# Minibinder replacements against the 3-isopropylmalate/(R)-2-methylmalate dehydratase small subunit

The target is the 3-isopropylmalate/(R)-2-methylmalate dehydratase small subunit from Spirochaetales.

Target sequence: MKTFGGAVLFLDRSDINTDEIIAAEYLAELPKQELTSHLFENLKVDGFNPKSDVAGKKVIITKENFGCGSEREHASWALEANGINTVVAPTFAKAFRKDMFANDLMAIEIDRKSLADMFRTFADKDTECKVVLNDDGTAKVKLIAGSLSKSYQFNVDDAEKALFNK

Starting binder sequence: GPEEVREILAELLAKGYTLEQLQQMLGDAKAEFHRLRAKPAEDGGESPEQEREISEAGDRLKALVIALAEVAQ

Predicted complex (target, then binder):
């Protein structure tokens, strides 16, 4: 059974492109497993250190248009190799969302009001994410930081529901 | 799109494939999707034909994931 959820990495940037997820120079010369240490190497976000901040994280919460730019699937491989199982964002680049699905990564589109609340409430805290599919077919992201807990609904299609149950 | 996924799913379920057969077909469909995504784009972008092929392969992937989940339960 594939598990979705875990410790959250907040990336407060829109338009994180596939070269920022994994530099194109690594794609031709490295086995998939060796992509692990290069995730987000070129990504510039205030206070973010890719060498230390990615370790142990399973969920990325980020802003608009995640995975834009390159049409190469290797960015999804680099995410998977680092143990990322889920990305939460208001929008995803269309091709990259397909790449994520093909690699068993959950792409959760969340409305912009909910995303803003996630960042305001949780971005400065050690946060755990649970992805919940309810019996009635509705879905939510539950964020937990100590005693603080909030849930945010999202829409899921049949293919995404099936991915939860694999 | 969603209509295409439903059509492919209906065909898969009507054929009565085993779990093992669907697992193999899913692996093959992932390999095909990867192959199409790895092709160099002409003129600095994907042609309409490349976009259609990738979309169709993605729809087939989705249908196989759904079919596999239904047969596995």
């Amino acid at each position: 059974m594939k598990t979705f959820g875990g410790a959250v990495l907040f990336l407060d940037r829109s338009d994180i492109n596939t070269d920022e997820i994994i530099a194109a120079e690594y794609l031709a010369e490295l086995p998939k497993q060796e992509l692990t240490s290069h995730l987000f190497e070129n990504l510039k976000v205030d206070g973010f250190n890719p060498k230390s901040d990615v370790a142990g994280k399973k969920v990325i919460i980020t802003k608009e248009n995640f995975g834009c730019g390159s049409e190469r699937e290797h960015a999804s491989w680099a995410l998977e190799a680092n143990g990322i199982n889920t990305v939460v964002a208001p929008t995803f680049a269309k091709a990259f969302r397909k790449d994520m699905f093909a690699n068993d990564l959950m792409a959760i589109e969340i409305d912009r009001k909910s995303l803003a609340d996630m960042f305001r409430t949780f971005a400065d805290k050690d946060t755990e994410c649970k992805v919940v599919l309810n019996d009635d077919g509705t879905a939510k992201v539950k964020l937990i930081a100590g005693s603080l807990s909030k849930s945010y609904q999202f829409n899921v299609d049949d293919a995404e529901k099936a991915l939860f149950n694999k | 799109g969603p209509e295409e996924v439903r059509e492919i799913l209906a065909e898969l379920l009507a054929k009565g494939y085993t779990l093992e057969q669907l697992q193999q077909m899913l692996g093959d469909a992932k390999a095909e999707f990867h192959r199409l995504r790895a092709k160099p784009a002409e003129d600095g972008g994907e042609s309409p034909e490349q976009e259609r092929e990738i979309s169709e392969a993605g729809d087939r992937l989705k249908a196989l994931v759904i079919a596999l989940a239904e047969v596995a339960q």

All structures and binding effects described here come from computation, and none has been measured.

## H34K

The starting binder is the first reference for comparison. Its His34, on helix 2, hydrogen-bonds to target Glu73 and rests against Trp77. What happens with lysine there?

Result: The mutant ranks lower and has no reliable pose. The starting interface may depend on the fit of the histidine ring, which a flexible lysine would not reproduce.

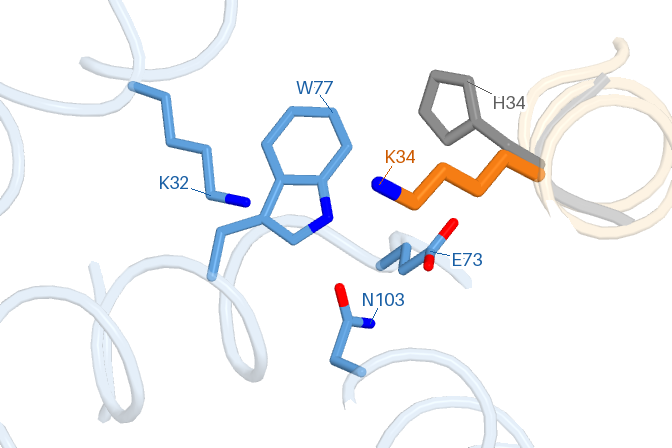
H34K overlaid on the reference pose, with the old side chain gray, the new one orange, and target Lys32, Glu73, Trp77 and Asn103 blue. Each close-up shows one of several predicted models, with close polar atoms joined by dashes; some don't hold up in repeat predictions, and the text doesn't count them.

## K30V

Binder Lys30, on helix 2, forms a salt bridge with target Asp104 but lies near the target's like-charged Lys166. How does uncharged valine compare?

Result: Predicted affinity is lower, and the binder's placement is uncertain. The salt bridge is probably worth more than relief from the repulsion.

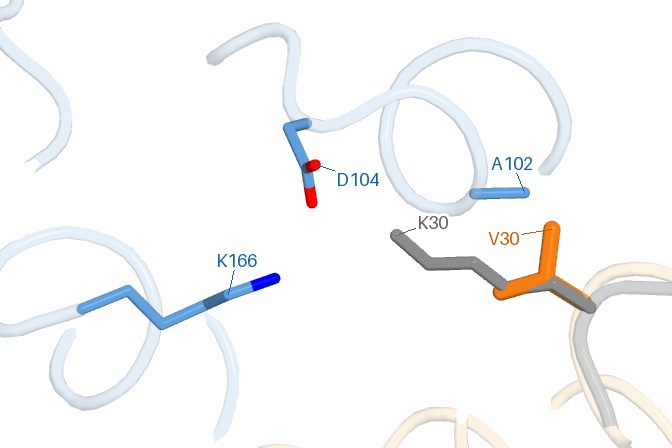
K30V on the reference pose, with target Ala102, Asp104 and Lys166.

## V65Q

On binder helix 3, Val65 sits against target Phe101 and Ala162. What does the longer, polar glutamine do?

Result: Computed binding goes down. No dependable pose emerges, but an amide plausibly suits this nonpolar patch less well than valine.

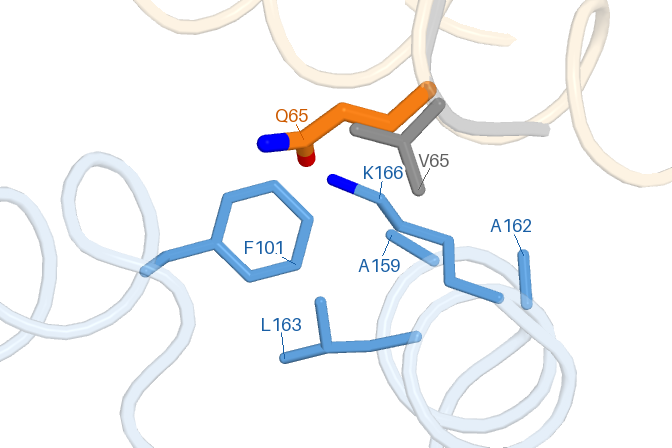
V65Q on the reference pose, with target Phe101, Ala159, Ala162, Leu163 and Lys166.

## I66R

The binder's neighboring Ile66 lies against target Asp158 and Ala159. How does arginine fare beside that acidic residue?

Result: The calculation disfavors it and leaves the pose unresolved. Compact nonpolar packing may matter more here than a possible charge pair.

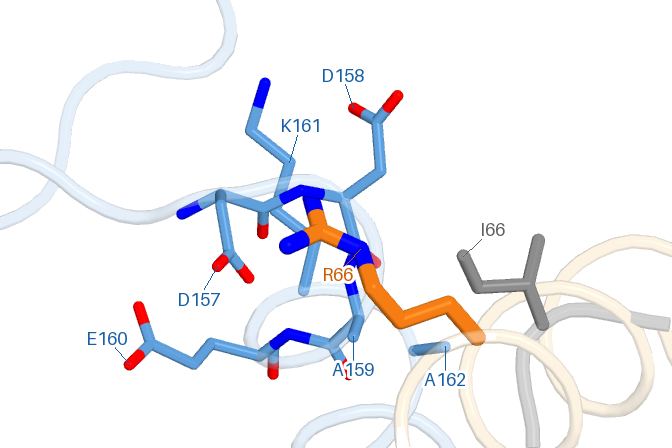
I66R on the reference pose, with target Asp157 through Ala162.

## E46Q

Glu46, in a binder loop, lies close to another negative charge, target Glu71. What follows when glutamine neutralizes the binder's side?

Result: This mutant is inferior by the score and cannot be placed with confidence. Removing a repulsion would be expected to help, so the contacts do not explain the outcome.

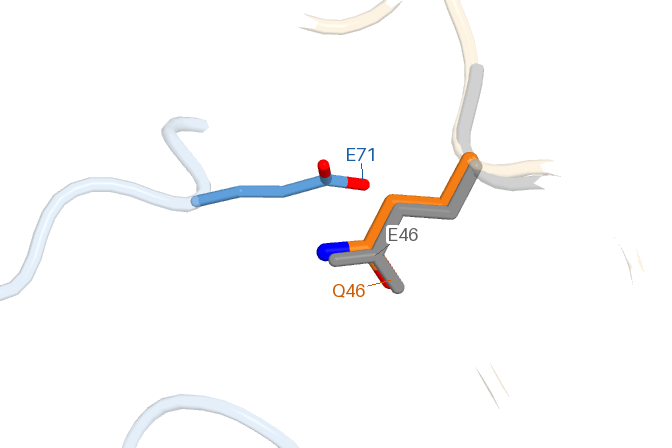
E46Q on the reference pose, beside target Glu71.

## K15E/K62Q

Binder Lys15, on helix 1, has no consistent target contact, while Lys62, on helix 3, leans on target Phe101 and Ala159. What comes of reversing the first charge and removing the second?

Result: The pair ranks lower, with no trustworthy pose. Either replacement, or both, could be responsible.

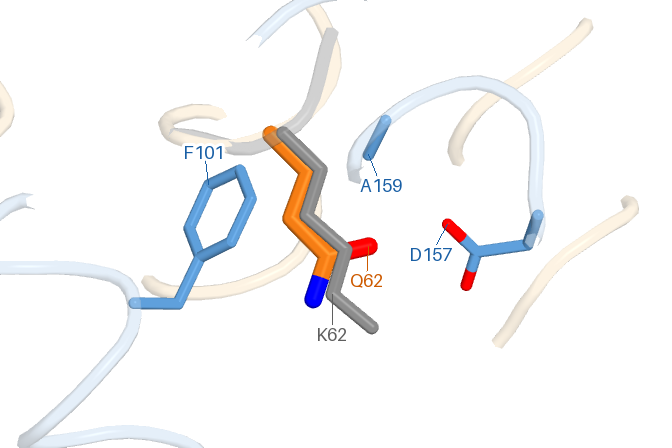
K62Q on the reference pose, with target Phe101, Asp157 and Ala159.

## A69Y

Near the end of binder helix 3, Ala69 meets target Ala162. How does a much larger tyrosine perform?

Result: Predicted affinity is lower. The bound arrangement is uncertain, though a spot where two alanines meet may have little room for a ring.

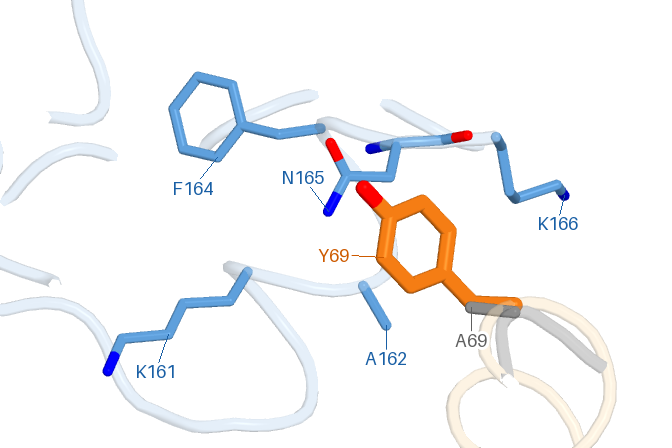
A69Y on the reference pose, with target Lys161, Ala162, Phe164, Asn165 and Lys166.

## S55D

Ser55, on binder helix 3, only grazes target Lys98. What changes with aspartate?

Result: Computed binding goes up sharply, and this mutant becomes the reference. Asp55 forms a salt bridge with target Lys98, and binder His34 gains packing against target Glu73. The charge pair likely turns a marginal contact into an anchor.

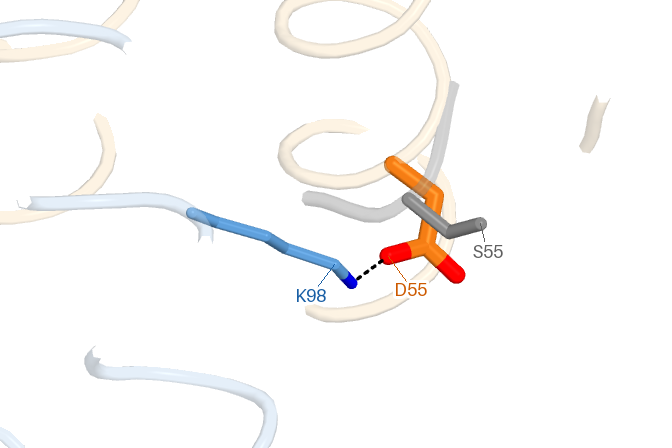
S55D beside target Lys98.

## L61G

Binder Leu61, on helix 3, covers target Phe101 and Ala102. What is the effect of glycine, which has no side chain?

Result: The mutant ranks far lower and lacks a reliable pose. Glycine probably leaves a gap in the hydrophobic contact and may also loosen the helix.

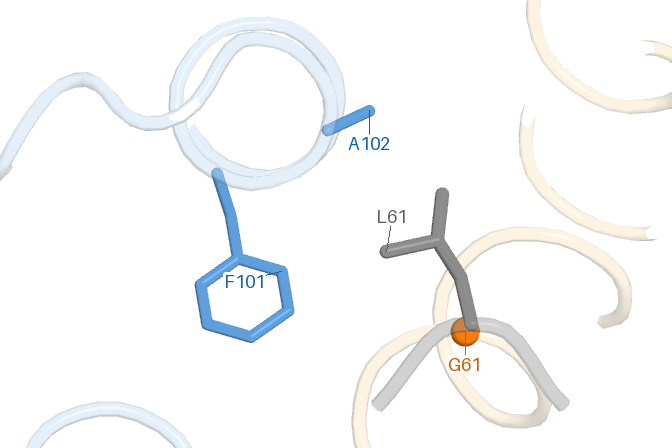
L61G with target Phe101 and Ala102.

## G58F

Gly58, one helical turn from binder Asp55, makes no lasting contact with the target. How does phenylalanine fare there?

Result: Predicted affinity is higher, so the reference now carries S55D/G58F. Phe58 lies against target Lys98 and Phe101, probably filling vacant space with nonpolar surface. Binder Lys62 gains a salt bridge to target Asp157, while target Glu73 loses its hydrogen bond with binder His34 and its packing with binder Arg37.

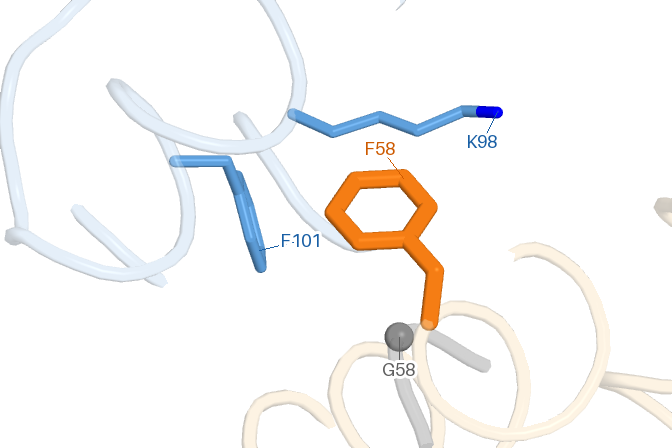
G58F with target Lys98 and Phe101.

## H34R

In this reference, binder His34 only brushes target Glu73, Trp77 and Ala102. Does the longer arginine make a difference?

Result: The ranking is about the same, and the reference stays. Arg34 rests on target Glu73 and hydrogen-bonds to Asn103 and the backbone of Ala102. The cost of ordering and desolvating a long, charged side chain may offset these contacts.

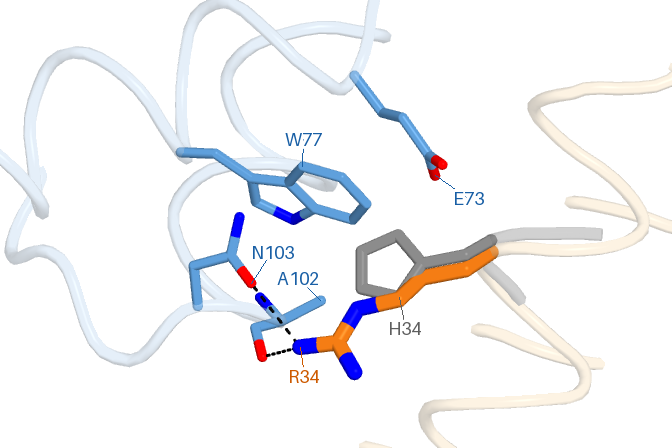
H34R with target Glu73, Trp77, Ala102 and Asn103.

## I54Q

Ile54, on binder helix 3, has no regular partner on the target. What happens when it becomes glutamine?

Result: Computed binding is essentially unchanged, and Ile54 is kept. Gln54 has no regular partner either, which probably explains the tolerance, although binder Phe33 loses its packing against target Asp99.

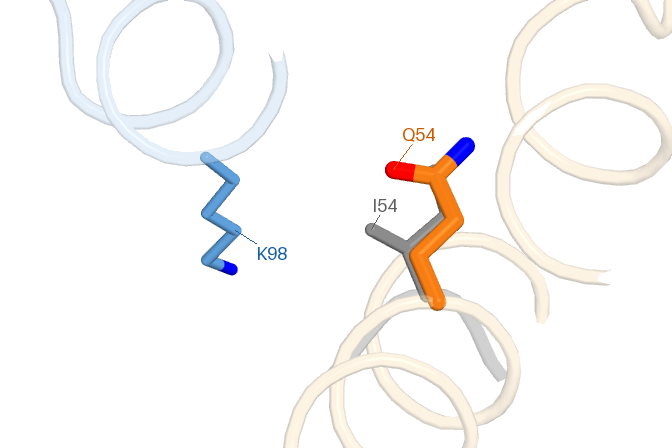
I54Q with target Lys98.

## L61V

Binder Leu61 still contacts target Phe101 and Ala102. How does the shorter, branched valine compare?

Result: The two rank about equally, and leucine stays. Val61 keeps the packing against target Phe101 but not Ala102. Set beside the glycine mutant, this suggests that a nonpolar side chain reaching Phe101 is enough.

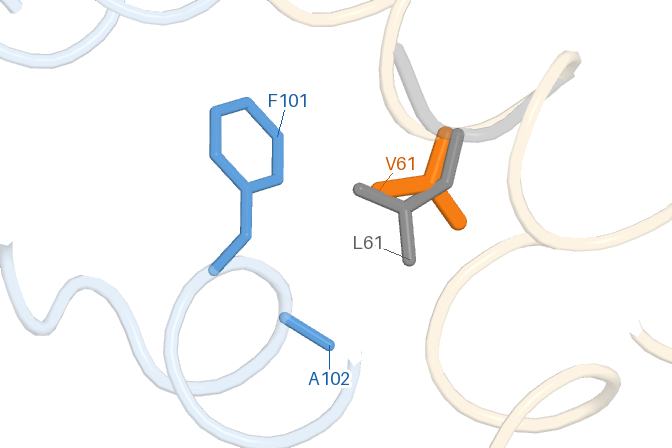
L61V with target Phe101 and Ala102.

## F33L

On binder helix 2, Phe33 spans target Lys98, Asp99 and Ala102. What does leucine, also nonpolar, do in its place?

Result: It is strongly disfavored by the calculation. Leu33 only skims target Lys98 and Ala102, though binder His34 gains packing against target Trp77. The ring's reach and broad face appear necessary to cover this surface.

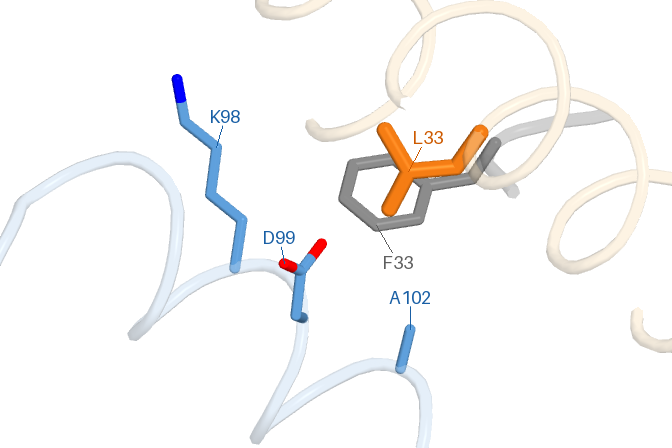
F33L with target Lys98, Asp99 and Ala102.

## H34K/A38Y

Binder His34 lightly touches target Glu73, Trp77 and Ala102, and binder Ala38, a turn along helix 2, just reaches that same Glu73. What do lysine and tyrosine do together?

Result: Predicted affinity holds about level, and neither replacement is kept. Lys34 hydrogen-bonds to target Asn103. Tyr38 lies against target Glu71, Arg72, Glu73 and Asp99, hydrogen-bonding to the last. Binder Arg37 gains a salt bridge with target Glu71, while binder Phe33 loses its packing against target Asp99. Gains and losses may cancel, but the two replacements' effects cannot be separated.

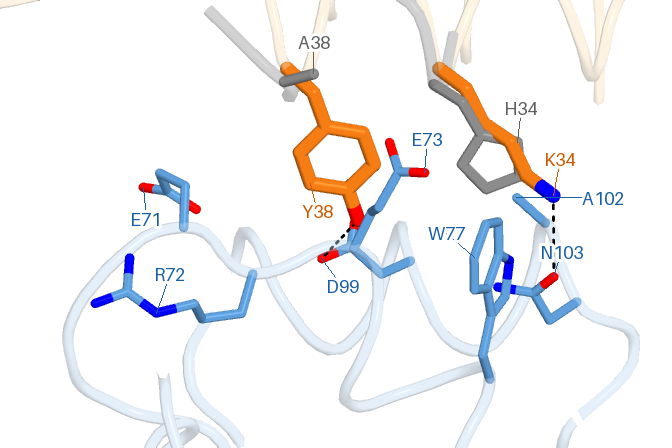
H34K/A38Y with target Glu71, Arg72, Glu73, Trp77, Asp99, Ala102 and Asn103.

## K62W

Binder Lys62 rests on target Phe101 and Ala159 and pairs its charge with Asp157. How does tryptophan perform?

Result: Computed binding goes down steeply. Trp62 contacts target Phe101, Ala159, Glu160 and Leu163, but the salt bridge is gone. Binder Leu61 and Val65 also lose their packing against target Phe101, as does binder Ile66 against target Asp158. The bulky ring seems to make its contacts at its neighbors' expense.

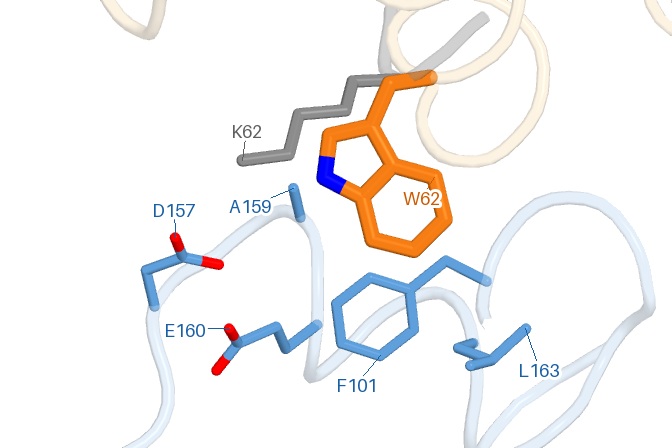
K62W with target Phe101, Asp157, Ala159, Glu160 and Leu163.

## E46M/D55W

The binder's loop residue Glu46 now has no persistent target contact, while its Asp55 pairs with target Lys98. What follows when these acids become methionine and tryptophan?

Result: The mutant is far inferior by the score, and its pose is unresolved. Loss of the Asp55 salt bridge is a likely cause given S55D, though this pair does not isolate it.

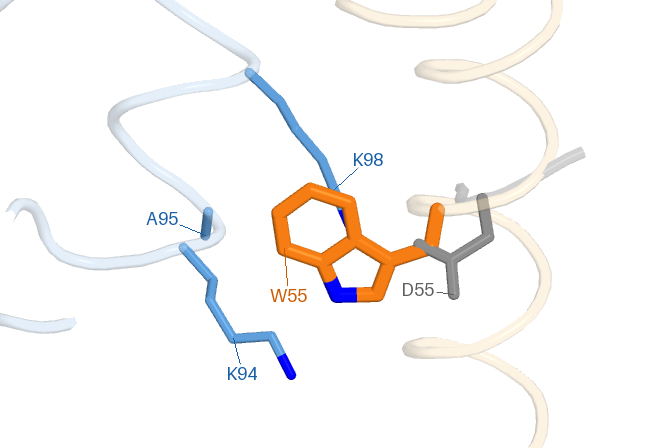
D55W on the reference pose, with target Lys94, Ala95 and Lys98.

## P40A/K62Q

Pro40, on binder helix 2, has no stable target contact. Binder Lys62 meets target Phe101 and Ala159 and bridges to Asp157. How do alanine and glutamine fare in these places?

Result: The mutant ranks higher, and both replacements join the reference. Ala40 makes no stable contact either, Gln62 keeps the packing without the salt bridge, and binder His34 regains its hydrogen bond to target Glu73. Alanine may steady the helix, but neither replacement can be credited alone. K62Q was also part of a lower-ranking pair, in a different background.

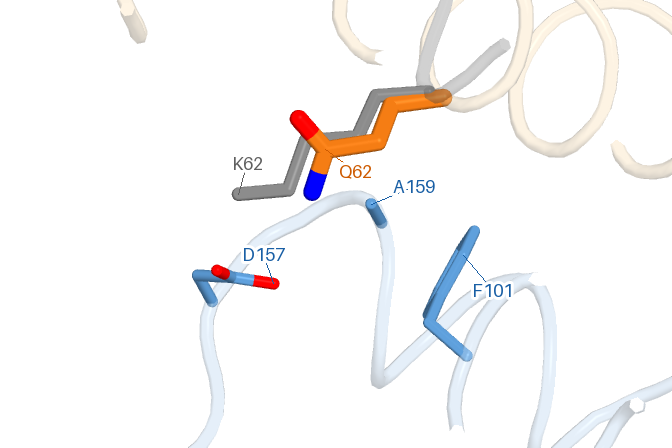
K62Q with target Phe101, Asp157 and Ala159.

## Q62Y

Binder Gln62 sits against target Phe101 and Ala159. What does tyrosine, with its ring and hydroxyl, do here?

Result: Predicted affinity is much lower, and the reference stands. Tyr62 keeps both contacts and adds packing and a hydrogen bond with target Asp157, so the contacts do not explain the drop. Together with K62W, it suggests that large aromatics fit this position poorly.

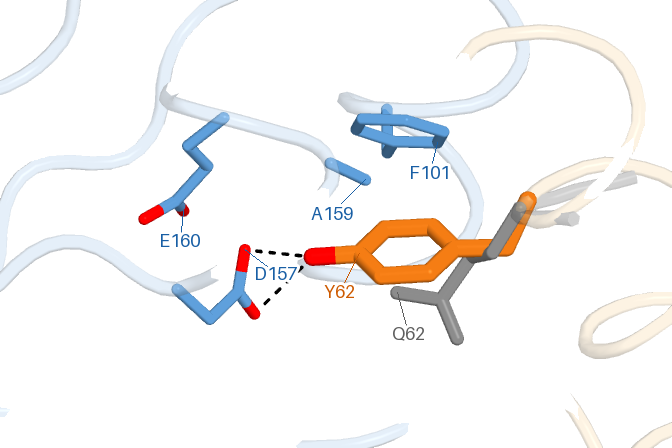
Q62Y with target Phe101, Asp157, Ala159 and Glu160.

## P40A/S55D/G58F/K62Q

The best design overall carries these four replacements. It ranks far higher than the start, and its interface is predicted with confidence.

Final binder sequence: GPEEVREILAELLAKGYTLEQLQQMLGDAKAEFHRLRAKAAEDGGESPEQEREIDEAFDRLQALVIALAEVAQ

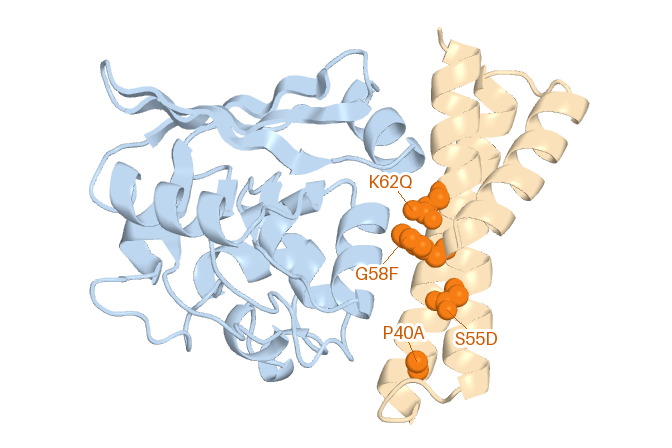
The final complex, with the target pale blue, the binder pale orange and the side chains that differ from the start as orange spheres.

## What this target wants from a binder

The predictions favor nonpolar coverage of target Lys98, Phe101 and Ala102 by binder helices 2 and 3. On the binder, that means phenylalanine at 33 and 58 and leucine or valine at 61. Binder Val65, Ile66 and the small Ala69 extend the packing toward target Asp158, Ala159 and Ala162.

Around this patch, the calculation favors complementary charges: binder Asp55 with target Lys98, and binder Lys30 with target Asp104. Binder Arg37 also pairs with target Asp99, though no mutant tests it. Glutamine at binder position 62 is favored in combination with alanine at 40. Histidine suits position 34, where arginine ranks similarly in the S55D/G58F background.

The predictions argue against shrinking binder Phe33 to leucine, and against glycine at 61, large aromatics at 62 or 69, valine at 30, glutamine at 46 or 65, and arginine at 66. Extra contacts alone do not ensure higher predicted affinity, especially when they cost neighboring residues their packing against target Phe101.